# Designing an antibody Fv against a nanohaloarchaeal 8-oxo-dGTP diphosphatase

The binder covers a patch of β-strands, with adjoining loops and helix, on 8-oxo-dGTP diphosphatase from Candidatus Nanohaloarchaea. This surface mixes nonpolar side chains with acidic and basic ones.

Target sequence: MEYKGEVALGIIRNQGKYLIMIRSNSNSSSGKWAFLGGKIKDQETPNEAVKREIKEETNLDAEILGSGESYQDKGELGSWKMHPFLLKAKSRNVRMNQEHDRHRWIHLDELSELDTLGDTKAPQKMDLI

Starting heavy and light chains: VH: QVQLVQSGAEVKKPGASVKVSCKGSGYDFEDFFIHWVRQAPGQRLEWIGEILPDDGKTKYNQKFKGRVTLTVDISASTAYMELSSLRSEDTAVYYCARLIIFGLVVPPTDIWGQGTLVTVSS VL: DVVMTQSPLSLPVTPGEPASISCRSSQSSLDDNGTIFVNWYLQKPGQSPQLLIYGTSNRASGVPDRFSGSGSGTDFTLKISRVEAEDVGVYYCMQRFRGLVTFGQGTKVEIK

Structure prediction before any mutation:
């Protein structure tokens, strides 16, 4: 199986709500809600990647609570190997970088009502829902 | 240091209810599911349900749906299991546990309470 | 509706010898990344269950390396490379699937 790359995906929780964001990049996934994630760099562990992405994209302080088994995410432009993480954020004070336009803190039962990118399986695979 | 401590043994009559408490210490209680599991004498472990203290979300074994209620008091770091309409076959040791649902970066282990014997007899 | 079936149900062992316990899940369908996770527990007489293996193959904190887990699909195995006297008790496999937890019927391990 060939992947386009590997992604660390952060399911970030604060007091019962979960962070989702809308990417600002022009592509087929622009304008859709997704959990925070980013490409894992060469010589970087999935843990290091998720912490870096959270800091870069939100400036949140977050503690990894756990990780799930990696899985394939088939997108419109290819397949990615996903490394999901659950994290506890110390606050909801997100400072977004240029990669995202908006953010929301949701209860997971709201997820079915949102126009989401194809990574919505992670909460179920991590037994959160 | 990290532990779950349960309330003491209970003796109940058929038709009554029982409420077992489970107090967590040494960790951030709200962040992890609390599971409830029972074991009748000489029998296998039987899962009752789970609750995430952070948002109060529950799931129940269908066998117990309608008779069991799981709740939490976050300020007291305590979970509760209430089982109603008790029958003699509900006689069992009831455990609370923090089970590993997914891998953790900290030392991975389960935490189990000591168990609470509930005896249902006329 | 998942049933976890263990084999054997009774396992007399000689200290120093290897032992193996199998567990089969009745979950017949694996959709998308449908990976079954199996945990293994030891319940010693008069004690709460103790986690040995989580996520099919990962040893829990403090568990000796003589315990190992393996498996894929619906078939899973716990191995003890050299049984010791303190290993007696009842071993349970456990599966999570869509938030539901199911235990196997148990395997009683005792010194013969």
């Amino acid at each position: 199986m060939e992947y386009k790359g590997e992604v660390a995906l952060g399911i970030i929780r604060n007091q019962g709500k979960y962070l989702i964001m809308i990417r600002s990049n022009s592509n087929s996934s622009s304008g859709k809600w997704a959990f925070l994630g980013g490409k894992i760099k060469d010589q970087e562990t999935p843990n290091e990647a998720v912490k870096r992405e959270i800091k870069e994209e939100t400036n949140l302080d977050a503690e990894i609570l756990g990780s799930g088994e990696s899985y394939q995410d088939k997108g419109e432009l290819g397949s990615w190997k996903m490394h999901p993480f659950l994290l506890k954020a110390k606050s909801r004070n997100v400072r977004m970088n240029q990669e995202h336009d908006r953010h929301r803190w949701i209860h997971l039962d709201e997820l079915s009502e949102l126009d989401t990118l194809g990574d919505t399986k992670a909460p179920q695979k991590m037994d959160l829902i | 240091q990290v532990q779950l401590v349960q309330s003491g043994a209970e003796v109940k009559k058929p038709g009554a209810s029982v409420k077992v408490s489970c107090k967590g210490s040494g960790y951030d209680f709200e962040d992890f599911f609390i599971h409830w599991v029972r074991q009748a004498p000489g029998q296998r472990l039987e899962w009752i349900g789970e609750i995430l203290p952070d948002d109060g979300k529950t799931k129940y074994n269908q066998k117990f749906k309608g008779r069991v209620t799981l709740t939490v008091d976050i300020s007291a770091s305590t979970a509760y299991m209430e089982l109603s309409s008790l029958r003699s076959e509900d006689t069992a040791v009831y455990y609370c546990a923090r089970l590993i649902i997914f891998g953790l970066v900290v030392p991975p282990t389960d935490i189990w309470g000591q168990g609470t014997l509930v005896t249902v007899s006329s | 509706d998942v049933v976890m079936t263990q084999s054997p149900l009774s396992l007399p062992v000689t200290p120093g010898e290897p032992a193996s316990i199998s567990c089969r899940s009745s979950q017949s369908s694996l959709d998308d990344n449908g990976t079954i996770f199996v945990n293994w527990y030891l319940q010693k007489p008069g004690q709460s269950p103790q986690l040995l293996i989580y996520g099919t193959s990962n040893r829990a904190s403090g568990v000796p390396d003589r315990f190992s887990g393996s498996g894929s699909g619906t078939d899973f195995t716990l191995k003890i490379s050299r049984v010791e006297a303190e290993d007696v008790g009842v071993y349970y496999c456990m599966q999570r699937f869509r938030g539901l937890v199911t235990f196997g019927q148990g395997t009683k391990v005792e010194i013969k």

All structures and binding changes here are computed, and none has been checked by experiment. Numbering is sequential along each chain and follows no antibody scheme. Binder residues are marked heavy or light, and all others belong to the target. Each variant is made from, and compared with, the incumbent, the best design so far.

## 1. Heavy 103

G to E at heavy position 103: predicted binding is down against the incumbent. The glycine, in CDR-H3, only grazes target S67, and with glutamate the complex cannot be modelled reliably. Added charge beside this strand, or lost backbone freedom, may be the cost.

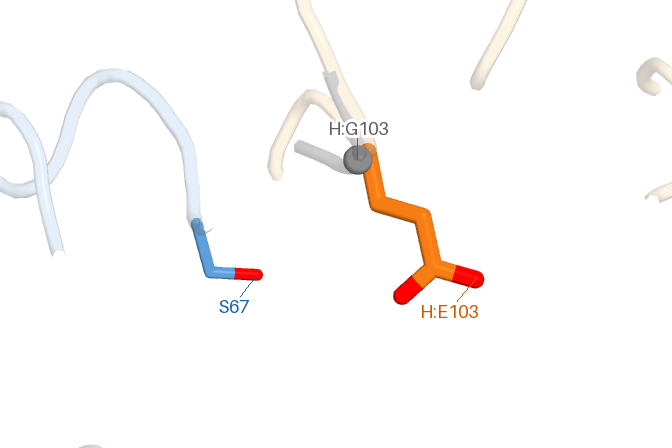
G to E at heavy position 103 beside target S67, with the old side chain gray, the new one orange and target residues blue. The close-ups each come from a single predicted structure, whose polar contacts are dashed; the text follows the consensus of the predictions, so the two can differ.

## 2. Heavy 52 and 101, light 34

This variant combines L to F at heavy position 52, I to F at heavy position 101 and G to N at light position 34. Prediction places it below the incumbent. Beforehand, heavy L52 brushes R13 and Y18, heavy I101 rests against D127, and light G34 has no lasting contact. The variant has no dependable pose, so crowding by the two rings is only a guess.

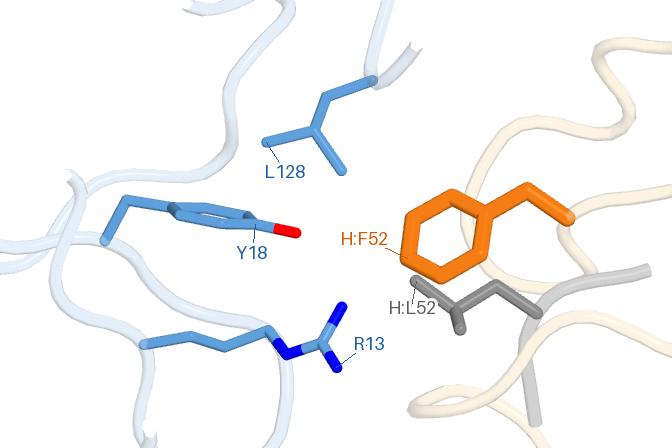
L to F at heavy position 52, with target R13, Y18 and L128.

## 3. Heavy 30, 31 and 32

In heavy CDR-H1, E to Q at position 30, D to S at position 31 and F to L at position 32 are together predicted to weaken binding. Both original acids form salt bridges with K88. Heavy D31 also lies against L65 and hydrogen-bonds to R13 through its backbone, while heavy F32 skims L65. No clear placement emerges for the variant, plausibly because K88 loses both acidic partners.

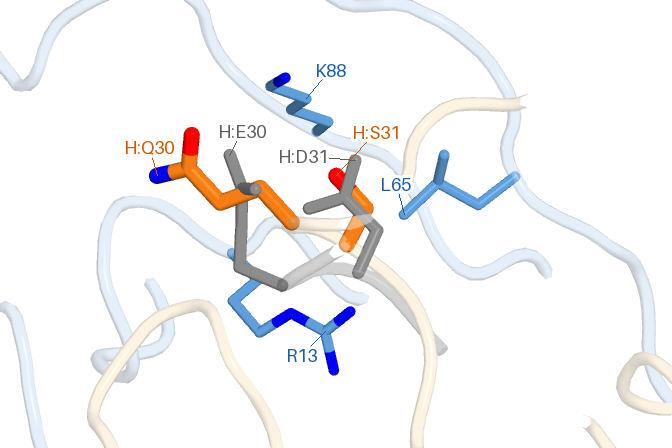
D to S at heavy position 31 and E to Q at heavy position 30, with target R13, L65 and K88.

## 4. Heavy 33 and 103

If the heavy chain takes on F to Y at position 33 and G to K at position 103, its engagement is expected to be impaired. Heavy F33 initially has glancing contact with D127 and L128, as does heavy G103 with S67. The new pose is uncertain. Position 103 may dislike either charge, although the tyrosine could also contribute.

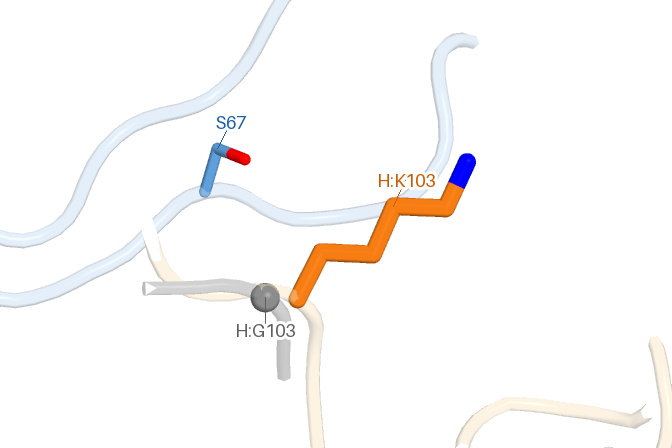
G to K at heavy position 103, with target S67.

## 5. Heavy 55, light 33

With D to Y at heavy position 55 and N to L at light position 33, predicted affinity decreases. Heavy D55 just reaches G16, and light N33 has no stable partner. Both mutations put more hydrophobic groups at the rim, but the variant cannot be placed with confidence and the contacts do not explain the loss.

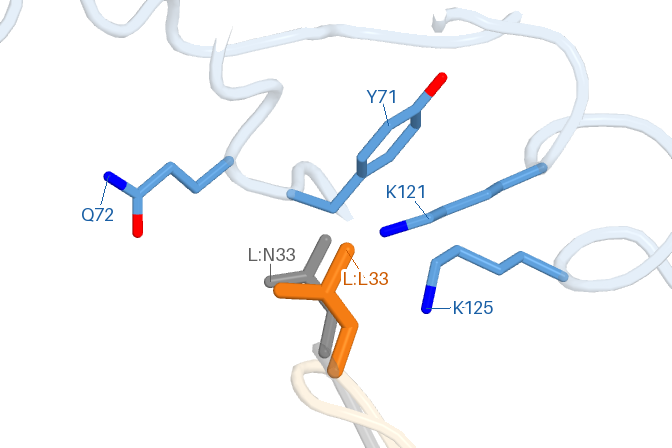
N to L at light position 33, overlaid on the earlier pose, with target Y71, Q72, K121 and K125.

## 6. Heavy 101 and 102

With I to T at heavy position 101 and F to Q at heavy position 102, the modelled grip tightens greatly. Threonine keeps isoleucine's contact with D127 and adds a hydrogen bond, as suits a hydroxyl next to a carboxylate. Heavy F102 lies against G66, L86 and M126, whereas the glutamine only skims G68, E69 and D127.

Nearby, the backbone of heavy G103 gains a hydrogen bond to D127, and heavy V105 pairs backbone to backbone with S67. CDR-H3 appears to reseat itself, though neither mutation can be credited alone. This variant becomes the incumbent.

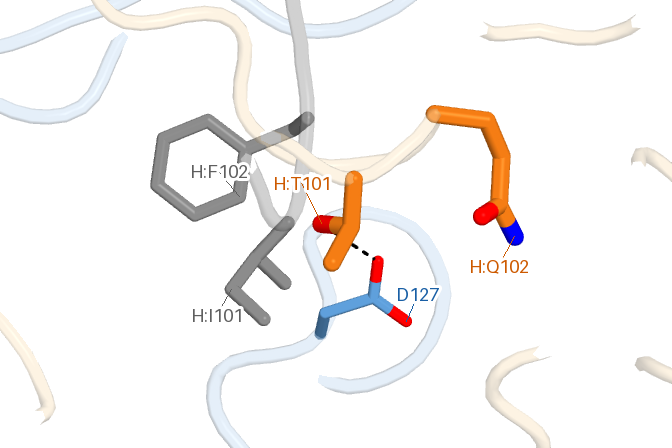
F to Q at heavy position 102 and I to T at heavy position 101 near target D127, with the old binder overlaid on the new pose.

## 7. Heavy 30 and 52

E to Q at heavy position 30 with L to W at heavy position 52: predicted binding is about level with the incumbent. Glutamine gives up the K88 salt bridge, while tryptophan keeps the R13 contact and extends to L86 and L128. Heavy D55 gains a salt bridge with R13 and heavy L104 meets S67, but heavy D31 loses its backbone bond to R13 and heavy F33 leaves L128. Gains and losses seem to cancel, and neither mutation is kept.

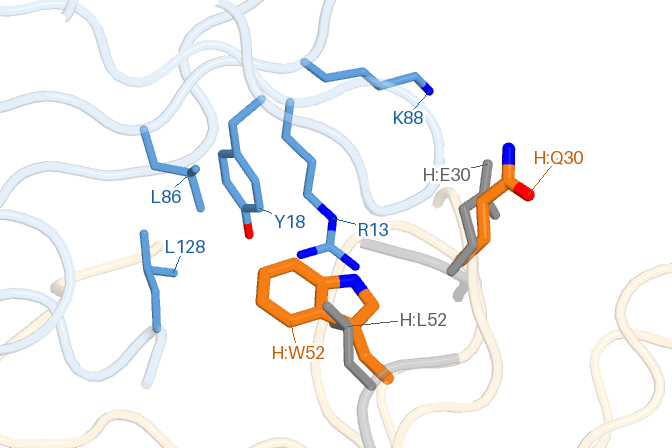
L to W at heavy position 52 and E to Q at heavy position 30, with target R13, Y18, L86, K88 and L128.

## 8. Heavy 30, light 96

E to V at heavy position 30 with R to L at light position 96 is computed to fall below the incumbent. Valine cannot form the K88 salt bridge, and heavy F33 again loses L128. Light L96 still touches D127 but offers it no positive charge. Removing complementary charges without adding packing probably accounts for the drop.

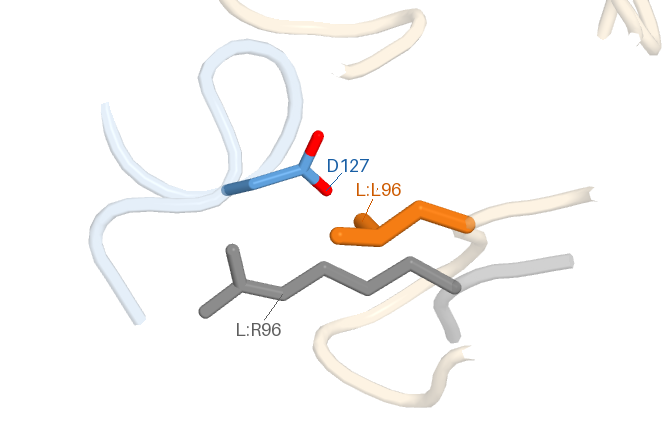
R to L at light position 96, with target D127.

## 9. Heavy 54

D to V at heavy position 54, in CDR-H2, is predicted to strengthen binding. The aspartate forms a salt bridge with R13, touches Q15 and hydrogen-bonds to the G16 backbone. Valine simply nestles against all three. The gain comes even though heavy D28 loses a salt bridge with K88 and heavy L52 leaves R13. Perhaps the aspartate's bonds do not repay the cost of stripping water from its charge. Valine is carried forward.

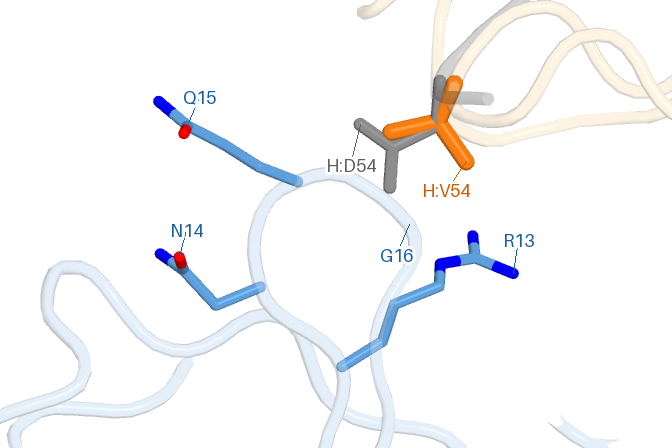
D to V at heavy position 54, with target R13, N14, Q15 and G16.

## 10. Heavy 57, 103 and 104

If the heavy chain takes on K to R at position 57, G to L at position 103 and L to F at position 104, engagement is expected to be enhanced. Heavy 57 trades a salt bridge with D109 for a hydrogen bond to the L128 backbone. Where glycine makes only faint contacts, heavy L103 covers G66, S67, L86 and M126, much the same patch that heavy F102 occupies in the starting design.

Heavy 104 goes from grazing the strand to pairing its backbone with that of S67 and leaning on E69. At D127, heavy Q102 packs more closely and light R96 swaps a hydrogen bond for a salt bridge. Refilling the nonpolar patch may help, but no mutation is isolated. All three join the incumbent.

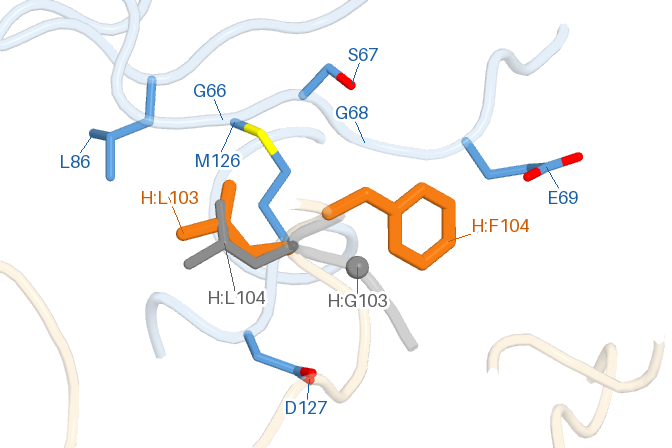
G to L at heavy position 103 and L to F at heavy position 104, with target G66, S67, E69, L86 and M126.

## 11. Heavy 32

With F to Y at heavy position 32, predicted affinity decreases. Phenylalanine sits against L65, while tyrosine hardly reaches it. The only chemical difference is a hydroxyl, which presumably shifts the ring away from its nonpolar partner.

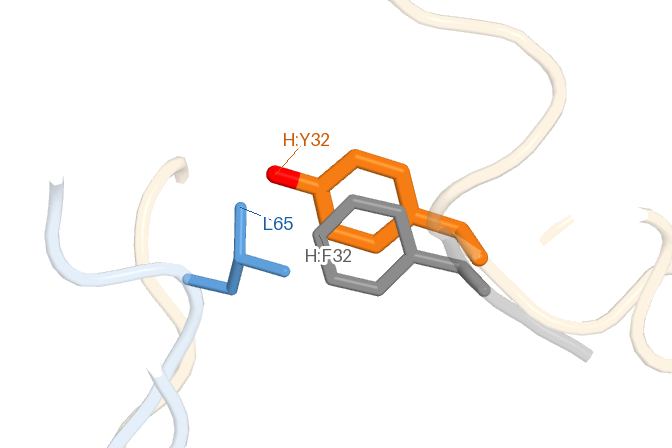
F to Y at heavy position 32, with target L65.

## 12. Heavy 101, 103 and 104

With T to N at heavy position 101, L to W at heavy position 103 and F to L at heavy position 104, the modelled grip loosens sharply. Asparagine drops the hydrogen bond to D127. Tryptophan touches L86, M126 and L128 and bonds to the M126 backbone, but leaves G66 and S67. Leucine keeps the S67 backbone pairing and loses E69.

Heavy F32 also parts from L65, and light R96 loses its salt bridge with D127. The bulky indole may displace the loop, though any of the three could be responsible.

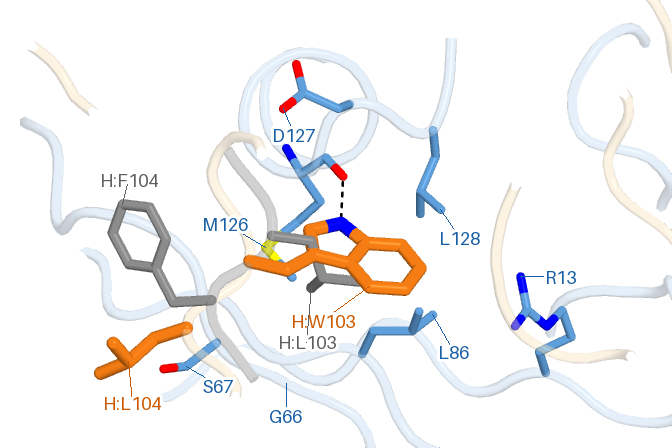
L to W at heavy position 103 and F to L at heavy position 104, with target G66, S67, L86, M126, D127 and L128.

## 13. Heavy 32 and 105

F to N at heavy position 32 with V to Y at heavy position 105: predicted binding is far down against the incumbent. The small, polar asparagine loses L65. Heavy V105 has slight contact with the same leucine, and tyrosine finds no steady partner. Heavy L103 also slips off S67. Uncovering L65 seems to outweigh any relief from separating the like charges of heavy D28 and target E63.

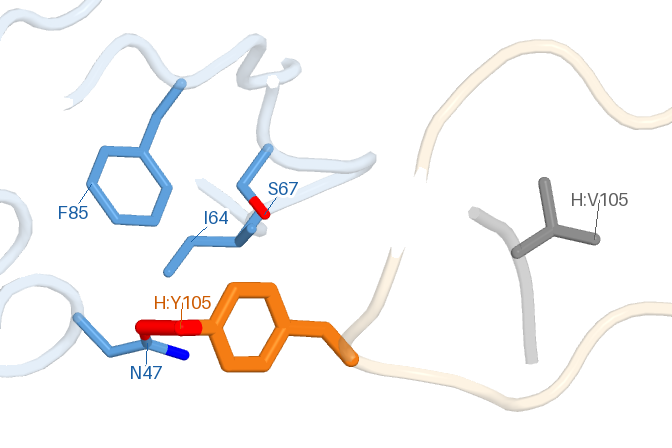
V to Y at heavy position 105, with the old binder overlaid on the new pose and target N47, I64, S67 and F85 drawn.

## 14. Heavy 32 and 103

F to N at heavy position 32 with L to R at heavy position 103 is computed to fall far below the incumbent. The original side chains cover L65 and the patch around L86 and M126, respectively. No trustworthy pose results, and these nonpolar surfaces are likely poor partners for an amide and a charged group.

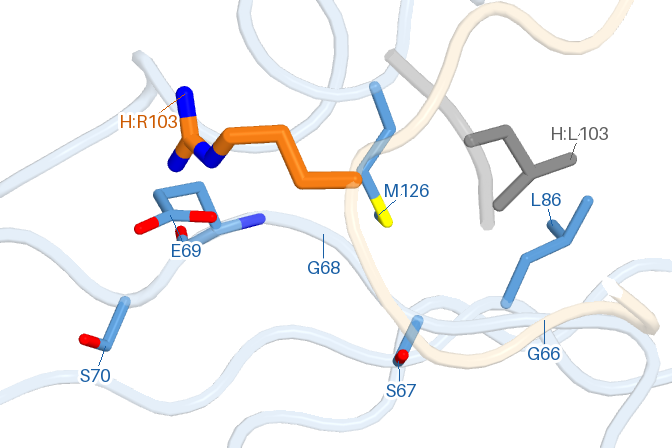
L to R at heavy position 103, overlaid on the earlier pose, with target G66 through S70, L86 and M126.

## 15. Heavy 57, light 96

R to E at heavy position 57 and R to D at light position 96 are together predicted to weaken binding greatly. In the incumbent, heavy R57 bonds to the L128 backbone and light R96 pairs with D127. The variant's placement is unresolved, but glutamate lacks arginine's hydrogen-bond donors, and aspartate would probably repel D127.

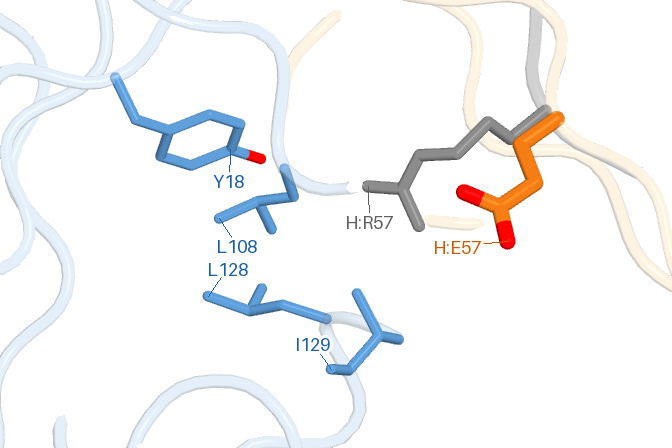
R to E at heavy position 57, overlaid on the earlier pose, with target Y18, L108, L128 and I129.

## 16. Heavy 32

If the binder takes on F to R at heavy position 32, engagement is expected to be severely impaired. Arginine replaces packing against L65 with a hydrogen bond to its backbone. Light T35 gains hydrogen bonds to E69, but heavy D31 loses its R13 salt bridge, and heavy T101 and Q102 lose their bonds to D127. The ring may therefore help position both CDR-H1 and CDR-H3.

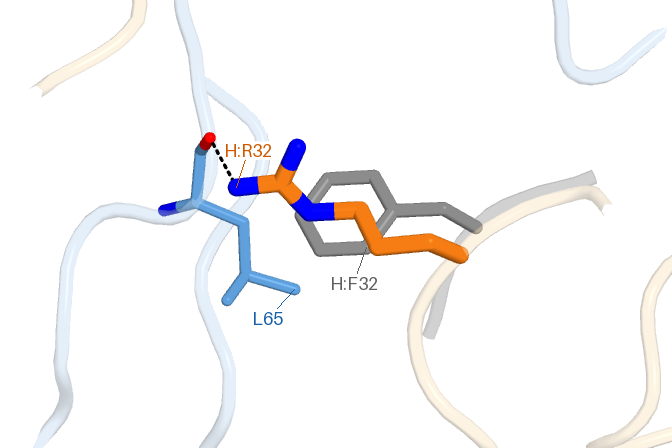
F to R at heavy position 32, with target L65.

## The resulting design and what the target wants

The best design is variant 10, predicted to bind far better than the start, with a confidently modelled interface. Its new residues are heavy V54, R57, T101, Q102, L103 and F104, and the light chain is unchanged.

Final sequences: VH: QVQLVQSGAEVKKPGASVKVSCKGSGYDFEDFFIHWVRQAPGQRLEWIGEILPVDGRTKYNQKFKGRVTLTVDISASTAYMELSSLRSEDTAVYYCARLITQLFVVPPTDIWGQGTLVTVSS VL: DVVMTQSPLSLPVTPGEPASISCRSSQSSLDDNGTIFVNWYLQKPGQSPQLLIYGTSNRASGVPDRFSGSGSGTDFTLKISRVEAEDVGVYYCMQRFRGLVTFGQGTKVEIK

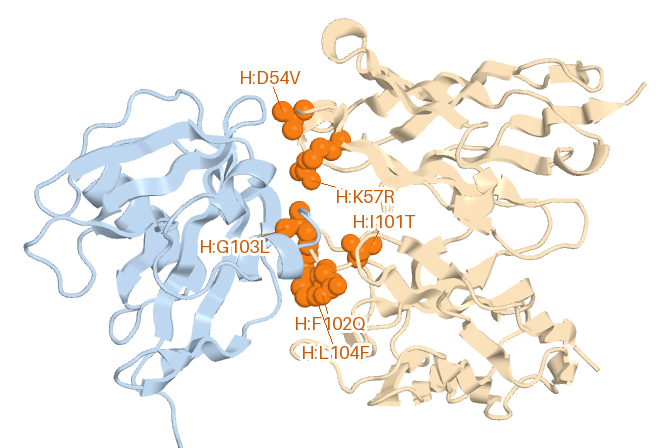
The final complex, with the target pale blue, the binder pale orange and side chains that differ from the start as orange spheres.

The predictions favor nonpolar side chains of fitting size at three sites: phenylalanine at heavy 32 against L65, valine at heavy 54 against R13, Q15 and G16, and leucine at heavy 103 over L86 and M126. Single mutations support the first two, while the leucine is supported only in combination.

Around these, the models favor polar complementarity. D127 takes hydrogen bonds from heavy T101 and the heavy Q102 backbone, plus a salt bridge from light R96. K88 pairs with acids at heavy 30 and 31, although losing the first is tolerated alongside tryptophan at heavy 52. Heavy F104 and R57 bond to the target backbone at S67 and L128.

The predictions disfavor polar replacements at heavy 32, and variants that put charge or tryptophan at heavy 103, remove the acids at both heavy 30 and 31, or take away the positive charge at light 96.